# Mutating an antibody Fv against a lipocalin-like protein

The binder covers a surface of loops and adjoining strands on a lipocalin-like domain-containing protein from Flavobacteriia, where hydrophobic side chains lie among polar and charged ones. All structures and binding effects here are computed predictions, with no experimental measurements behind them.

Target sequence: MKRILTLLLIGFLISSCSNDDDISNQIIGNWKLTEAKFYGIEGEGSIDYSDENIIYNFKANGILVVSGGDNAGYTNGEYEYFFGEDHLGGNTDPKVLLVKINNSKWTYDLTNKKMTLGQSYVDGPNLIFERK

Starting Fv: VH: QVQLVQSGAEVKKPGASVKVSCKAFGYEFKYSTDHWVRQAPGQGLEWVGWIGIDDDKQNYAQKFQGRVTMTRDTSISTAYMELSRLRSDDTAVYYCARKDIFQPNLEIWGQGTMVTVSS VL: DIQMTQSPSSVSASVGDRVTIACRASESIGSFVNWYQQRPGKAPQLLIYAGSGAMSGVPSRFSGSGSGTDFTLTINSLQPEDFATYYCQQNSSSIMTFGGGTKLEIK

Predicted complex (target, then binder):
């Protein structure tokens, strides 16, 4: 019984460890903002930023540099960011992988080379990025 | 340093209208929603309505339907609330609150505008 | 309109006490509840969003919990600056509503 549990645990941990390493490196670098989507009760719609060349540069030192435009919520400049597990809501909720920028928490998804930072959980936008 | 500054106190007679303004300083709200909330003397908060990202989209509490109009002039960062056919029970402090759509937990309140309705 | 029933309407407490304020929605609203603090003569300030998210600068002694129809705001180890009136608000509907408020007074 202990051997079976140990083997299952080792196999599971090995898979989980490789995923964690990949995820922690995924956000670092230059991301072009392509779209903001709005949801819910205050309106639905989107803004196409493809032609605006707005760049979010997530540096390894925990600094986000925003450049290329002041029309996407965050003005051009530097912001502290955190990428990792934290509570999306209160401290009793499960921790999830998220991005925190200037004390704002954003849900994180990376699918098909598109990064989505989301605040639809508070009726805010989802910001959609492509790696540059 | 971010402020919403509201227009000054108003004294009105029953049946009149009032238009309250709410102007932002120190921060450019490119995409925002504006909420209007009132508080009668000694009473709780009462949501009046909001005007959304699209200037043609407003939502009003049922009791204000037909009497309130909310508008915005984004070129001067100013929102307006107009309340018509005033009654004595419309006497309240009227607050504006502006929410940045890109930072939904960035919410700034005006100082309030006292509207007194008396004959 | 969704009704928010807030209780108690007032509470007397001492510095250091734990205070719990309840809010009940007339229908399920997920976690779409905000909590506001209003000091006398001041505009309200948002404390808790999305049922449990704390605004920047809000002390850790404030916490929100609940989902569906039943929500609470808890203040652990009450401080002198916490004596104010507290309101819940639902933003699940495009027509938003406040609870009746809870006045927190020093004993």
């Amino acid at each position: 019984m202990k051997r079976i549990l140990t083997l299952l645990l080792i196999g599971f941990l090995i898979s989980s460890c490789s995923n964690d390493d990949d995820i922690s490196n995924q956000i670092i670098g230059n991301w072009k903002l392509t779209e903001a989507k709005f949801y819910g009760i205050e309106g639905e719609g989107s803004i196409d930023y493809s032609d605006e060349n707005i760049i979010y540069n997530f540096k390894a030192n925990g600094i986000l540099v925003v450049s290329g435009g002041d029309n996407a919520g965050y003005t051009n400049g530097e912001y502290e960011y955190f990428f990792g597990e934290d509570h999306l809501g209160g401290n009793t909720d499960p921790k999830v992988l998220l991005v925190k920028i200037n004390n704002s928490k954003w849900t994180y998804d990376l699918t098909n080379k598109k990064m989505t930072l989301g605040q639809s959980y508070v009726d805010g936008p989802n910001l959609i990025f492509e790696r540059k | 340093q971010v402020q919403l500054v509201q227009s000054g106190a108003e004294v009105k007679k029953p049946g009149a209208s009032v238009k309250v303004s709410c102007k932002a300083f120190g921060y450019e709200f490119k995409y925002s929603t504006d909420h209007w909330v009132r508080q009668a003397p000694g009473q709780g908060l009462e949501w009046v309505g909001w005007i959304g990202i699209d200037d043609d989209k407003q939502n009003y509490a049922q009791k204000f339907q037909g009497r309130v109009t909310m508008t915005r002039d984004t070129s001067i960062s100013t929102a307006y609330m107009e309340l018509s056919r005033l009654r004595s029970d419309d006497t309240a402090v009227y607050y504006c609150a502006r929410k940045d759509i890109f930072q939904p937990n960035l919410e700034i309140w005006g100082q309030g505008t006292m509207v007194t309705v008396s004959s | 309109d969704i009704q928010m029933t807030q209780s108690p309407s007032s509470v007397s407490a001492s510095v250091g006490d734990r205070v719990t304020i309840a809010c009940r929605a007339s229908e399920s609203i997920g976690s779409f509840v905000n909590w506001y603090q209003q000091r006398p003569g001041k505009a309200p300030q948002l404390l808790i969003y999305a049922g449990s998210g704390a605004m920047s600068g809000v002390p850790s002694r404030f916490s929100g919990s609940g989902s569906g129809t039943d929500f609470t705001l808890t203040i652990n180890s009450l401080q002198p600056e916490d004596f104010a009136t507290y309101y819940c608000q639902q933003n699940s509907s495009s027509i938003m509503t406040f609870g009746g408020g809870t006045k927190l007074e020093i004993k």

Numbering is sequential along each chain. Each mutant is made from, and compared with, the template, meaning the best design so far.

## Heavy-chain P104V and N105G, light-chain F32N

What happens when CDR-H3 and CDR-L1 change together?

Prediction: The mutant is predicted to bind much more tightly and becomes the template. Light-chain F32 rested against target Y121, whereas N32 hydrogen-bonds to target D123 and the V122 backbone, suggesting that an amide suits this loop. The heavy-chain mutations give up contacts with target Q119 and S104. The pose also shifts, and no single mutation can take the credit.

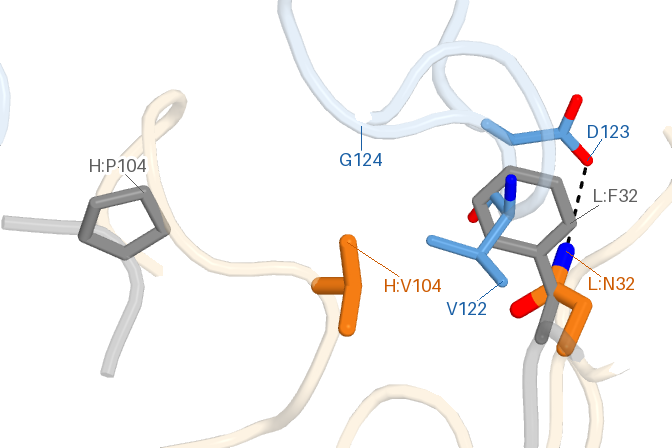
Light-chain F32N and heavy-chain P104V (old gray, new orange) lie near target V122, D123 and G124 (blue), with the old binder laid onto the new pose. Only one of the repeated predictions is pictured each time, with dashes for its possible hydrogen bonds; a bond that most other predictions lack is treated as absent in the text.

## Heavy-chain K99R, light-chain I95N

What follows from exchanging one positive residue for another while making CDR-L3 more polar?

Prediction: Predicted binding is essentially unchanged, so the template stays. Heavy-chain R99 keeps the salt bridge to target E42 and adds a hydrogen bond to the D123 backbone. Light-chain N32 loses its bond to target D123, so gains and losses may cancel.

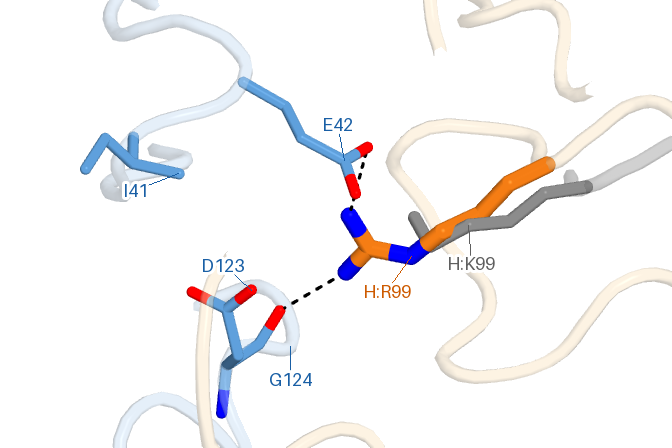
Heavy-chain K99R is shown with target E42 and D123.

## Light-chain S52D and S94N

How do an acid and an amide compare with two serines?

Prediction: Predicted binding is much stronger, and both mutations join the template. In CDR-L2, S52 only grazed the target; D52 packs against target G89 and K105 and forms a salt bridge with the lysine. Charge pairing is the likely explanation, since light-chain position 94 merely brushes target I41 either way, though neither mutation is tested alone.

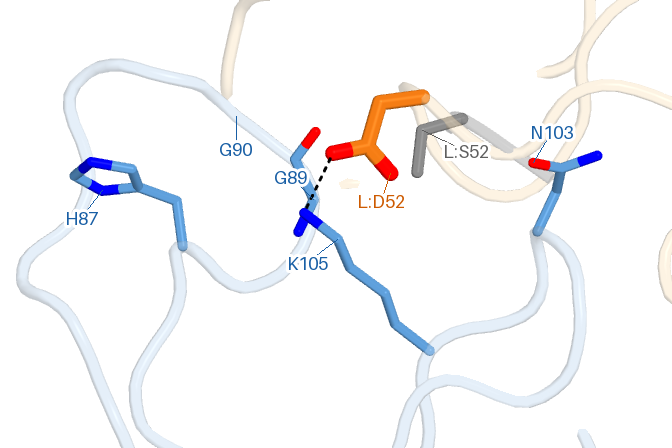
Light-chain S52D is shown with target G89, G90 and K105.

## Heavy-chain Y31V and H35T, light-chain D52H

What comes of shrinking two CDR-H1 residues and replacing the aspartate?

Prediction: This mutant is predicted to bind far more weakly. The salt bridge to target K105 disappears, and the shorter heavy-chain residues no longer reach target F38, I47 and I41. Lost charge pairing and lost hydrophobic contact may both contribute.

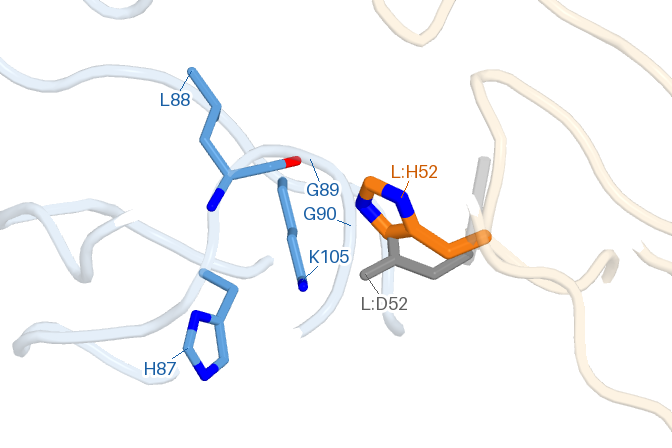
Light-chain D52H is shown with target G89 and K105.

## Heavy-chain Y27L, light-chain Y49T and N94V

What if two tyrosines are replaced and CDR-L3 takes a valine?

Prediction: Predicted binding is weaker. Heavy-chain position 27 loses contact with target N71, and light-chain framework position 49 loses its hydrogen bond to target S104, probably because threonine is too short. New packing between light-chain V94 and target I41 apparently cannot compensate.

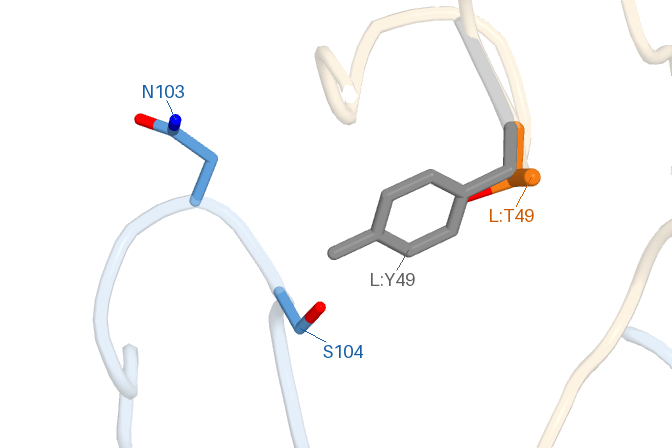
Light-chain Y49T is shown with target N103 and S104.

## Heavy-chain S32R, light-chain A54S

How do arginine in CDR-H1 and serine in CDR-L2 fare?

Prediction: The mutant is expected to bind more weakly. Heavy-chain R32, like the serine, only skims target E42 and forms no salt bridge. Light-chain S54 touches target N103 but lacks the backbone hydrogen bond that alanine made, a possible cost.

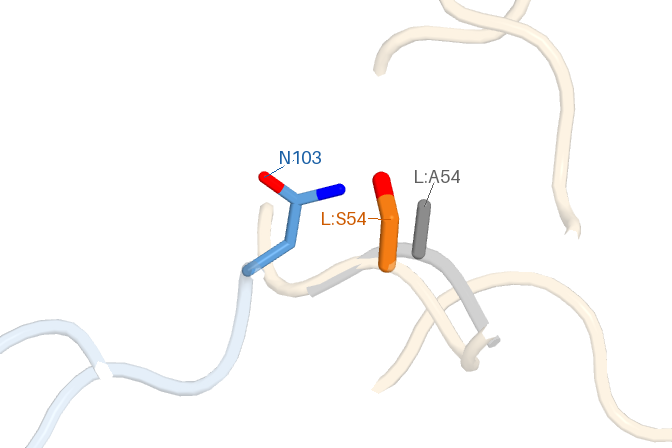
Light-chain A54S is shown with target N103.

## Heavy-chain K99Y, light-chain S31F and D52K

What do two aromatic rings and a charge reversal do?

Prediction: Computed binding is far weaker. No reliable pose emerges, so the new contacts are unknown. The mutations remove the template's salt-bridge partners for target E42 and K105, and light-chain K52 could repel the latter.

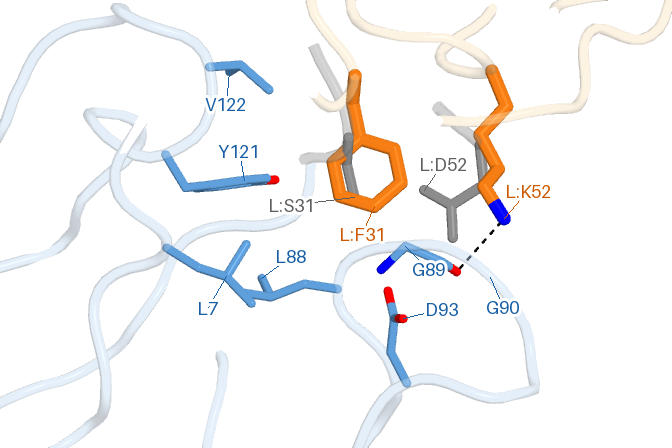
Light-chain S31F and D52K are shown with target G89, G90 and Y121.

## Heavy-chain G52N and I101F

What is the effect of larger residues in CDR-H2 and CDR-H3?

Prediction: The pair makes predicted binding much weaker. Heavy-chain I101 lay against target F38 and E42; F101 instead meets target A36, I47, Y49 and P125. The ring may intrude on the patch used by neighbouring heavy-chain F102. Heavy-chain position 52 makes no lasting contact in either form, leaving its role unexplained.

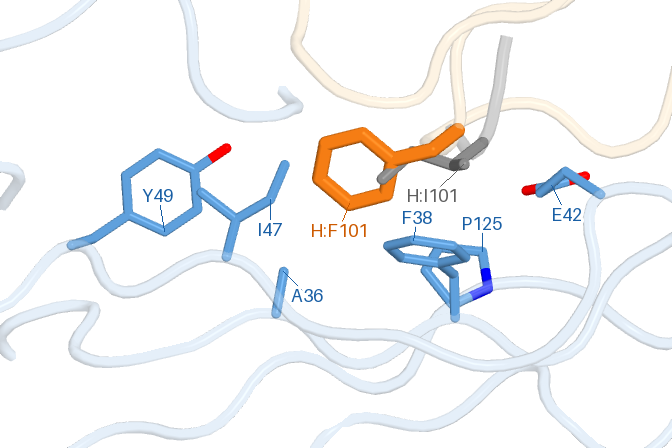
Heavy-chain I101F is shown with target A36, F38, I47 and Y49.

## Heavy-chain K99H and F102S, light-chain A50S

How does the Fv respond to a histidine and two serines?

Prediction: It is predicted to bind much more weakly, and its placement is too uncertain to assign contacts. In the template, heavy-chain K99 pairs with target E42, heavy-chain F102 covers target A36, A72, G73 and P125, and light-chain A50 meets target V122. Disturbing all three sites plausibly removes too much support.

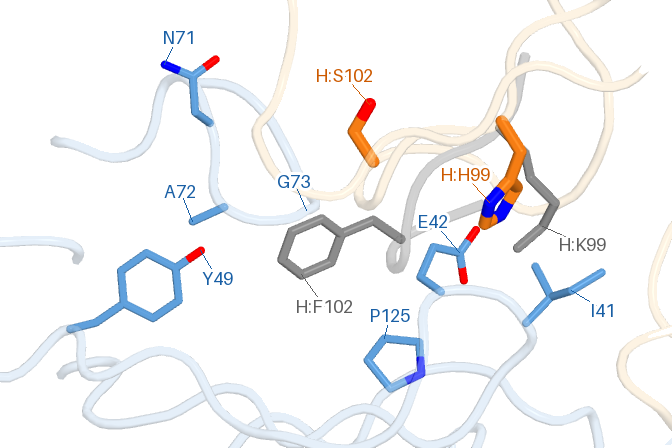
Heavy-chain F102S and K99H appear near target E42, A72 and P125, with the mutant laid onto the template's pose.

## Light-chain G53S and A54L

What happens when two adjacent CDR-L2 residues grow?

Prediction: This mutant is predicted to bind more tightly and becomes the template. Light-chain S53 hydrogen-bonds to the backbone of target N103, a residue that glycine hardly touched, while light-chain L54 preserves its own backbone bond to N103. The added bond may explain the gain, although heavy-chain contacts also change.

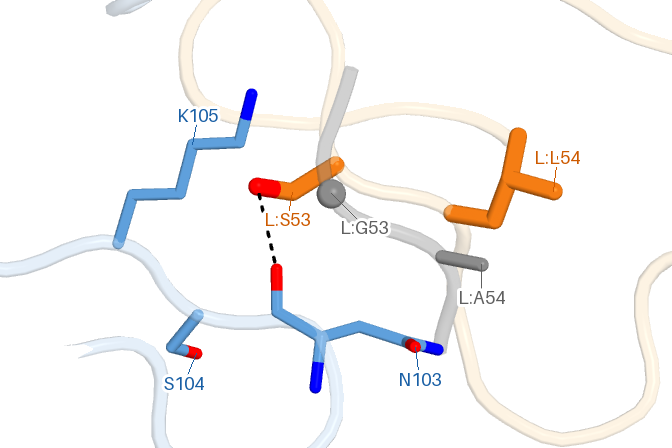
Light-chain G53S and A54L are shown with target N103, S104 and K105.

## Heavy-chain F102Y, light-chain Y49R and I95R

What do a ring hydroxyl and two arginines bring?

Prediction: Modelled binding is weaker. Heavy-chain Y102 keeps most of its packing and hydrogen-bonds to target Y49. Light-chain R49 still bonds to target S104, and light-chain R95 loses only a glancing contact with target I41. These contacts do not clearly explain the decline.

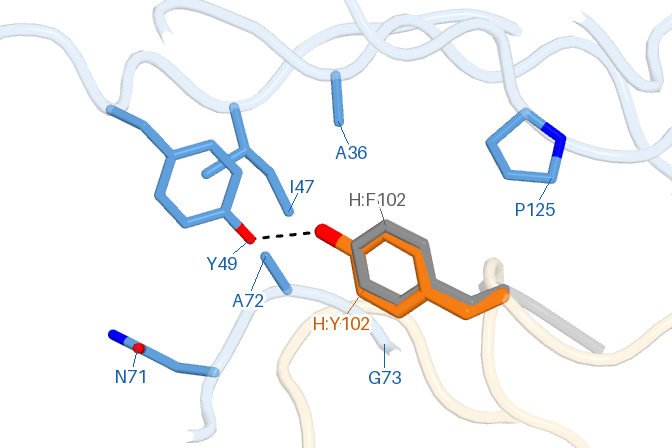
Heavy-chain F102Y is shown with target A36, Y49 and P125.

## Heavy-chain F102Y, light-chain N32Y and M96I

How does the same tyrosine fare with different partners?

Prediction: The combination is predicted to bind far more weakly. Light-chain Y32 trades hydrogen bonds with target V122 and D123 for one to the Y121 backbone, and light-chain I96 scarcely reaches target I41, where methionine packed. Heavy-chain Y102 again bonds to target Y49. The pose shifts, perhaps to accommodate the bulkier light-chain Y32.

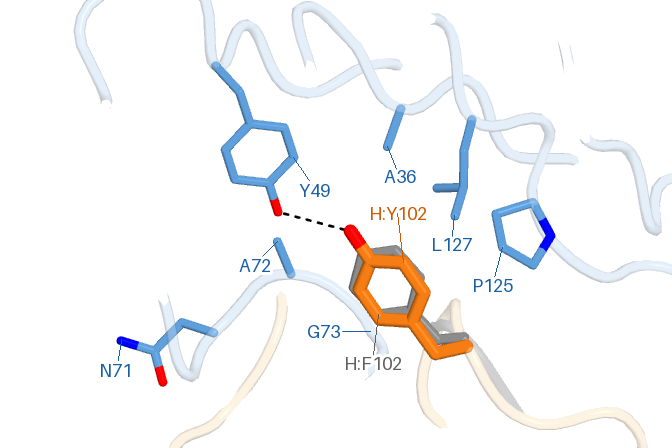
Heavy-chain F102Y is shown with target Y49, P125 and L127.

## Light-chain N32H and I95S

What changes with histidine in CDR-L1 and serine in CDR-L3?

Prediction: Predicted binding weakens. Light-chain H32 retains the hydrogen bond to target D123 but not the one to the V122 backbone, suggesting that asparagine fits this loop better. Light-chain S95 loses a faint contact with target I41, and light-chain S53 no longer bonds to target N103.

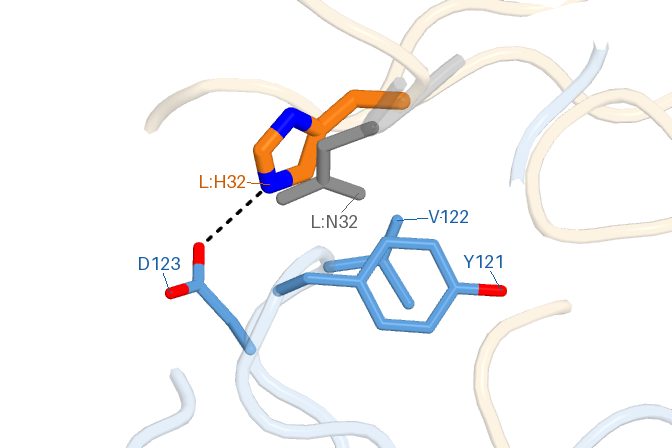
Light-chain N32H is shown with target Y121, V122 and D123.

## Heavy-chain F102T, light-chain S92T

What if each CDR3 loop takes a threonine?

Prediction: Much weaker binding is predicted. Heavy-chain T102 still touches target P125 and L127 and bonds to the G73 backbone, but it leaves target A36, Y49 and A72, and the pose shifts. Light-chain position 92 stays marginal, so losing the broad ring is the likelier cause.

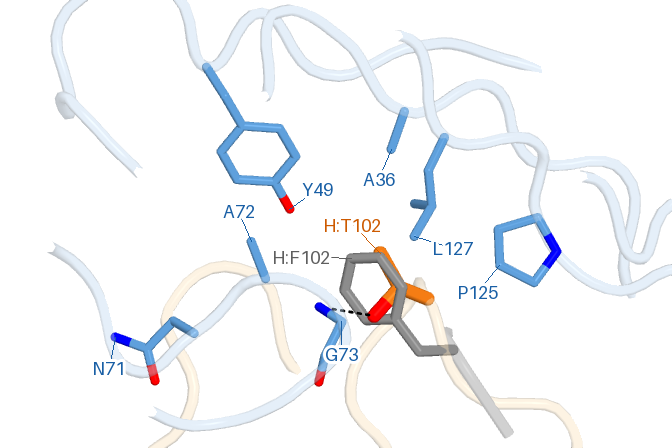
Heavy-chain F102T is shown with target A36, G73, P125 and L127.

## Heavy-chain H35M, light-chain I95Y

How do methionine and tyrosine fare beside target I41?

Prediction: The mutant is predicted to bind more weakly. Both positions meet target I41 much as before, so their own contacts offer no explanation. The cost may be indirect: heavy-chain T33 loses its hydrogen bond to target E42, and light-chain N32 loses its bond to target V122.

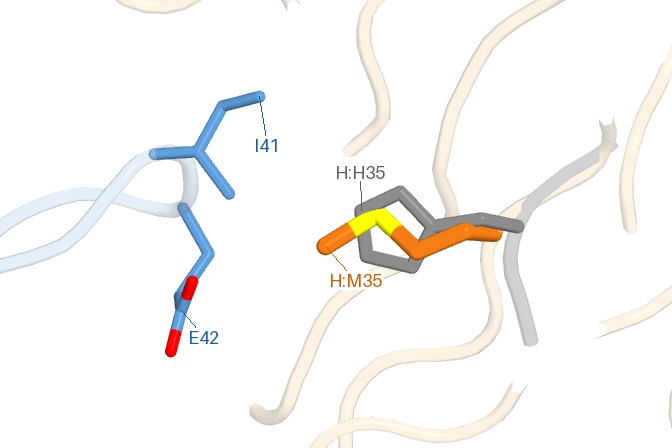
Heavy-chain H35M is shown with target I41 and E42.

## The final design

The best design overall carries heavy-chain P104V and N105G with light-chain F32N, S52D, G53S, A54L and S94N. It is predicted to bind much more tightly than the starting Fv, with a confidently modelled interface.

Final Fv: VH: QVQLVQSGAEVKKPGASVKVSCKAFGYEFKYSTDHWVRQAPGQGLEWVGWIGIDDDKQNYAQKFQGRVTMTRDTSISTAYMELSRLRSDDTAVYYCARKDIFQVGLEIWGQGTMVTVSS VL: DIQMTQSPSSVSASVGDRVTIACRASESIGSNVNWYQQRPGKAPQLLIYAGDSLMSGVPSRFSGSGSGTDFTLTINSLQPEDFATYYCQQNSSNIMTFGGGTKLEIK

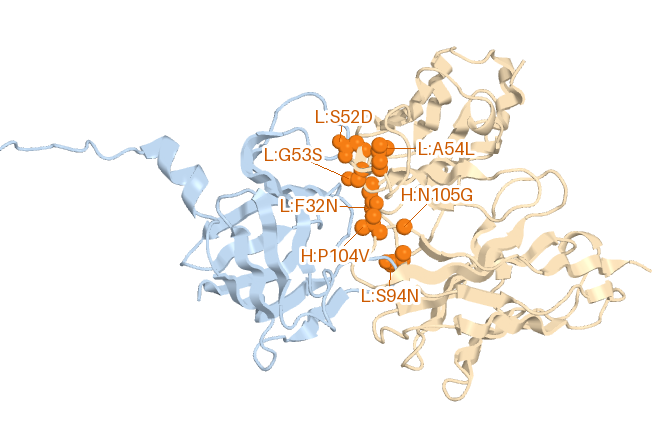
The final complex shows the target in pale blue and the binder in pale orange, with side chains that differ from the start as orange spheres.

## What this target wants from a binder

On the heavy chain, the predictions favor hydrophobic packing beside a charge pair. F102 spreads over target A36, Y49, A72, G73, P125 and L127, and heavy-chain I101 meets target F38. A positive residue at heavy-chain position 99, lysine or apparently arginine, pairs with target E42. Heavy-chain H35, W47 and W50 and light-chain M96 surround target I41, while heavy-chain Y31 covers target I47.

On the light chain, they favor well-placed polar groups: a compact amide at position 32 for target V122 and D123, an acid at 52 for target K105, tyrosine at 49 for target S104, and serine at 53 plus the backbone of 54 for target N103.

Because the mutations come in groups, each preference is an inference. Still, the predictions argue against removing the salt bridges, shrinking heavy-chain F102, or placing rings at heavy-chain 101 or light-chain 32. Both mutants carrying heavy-chain F102Y also have weaker predicted binding, so an extra hydrogen bond does not guarantee a better design.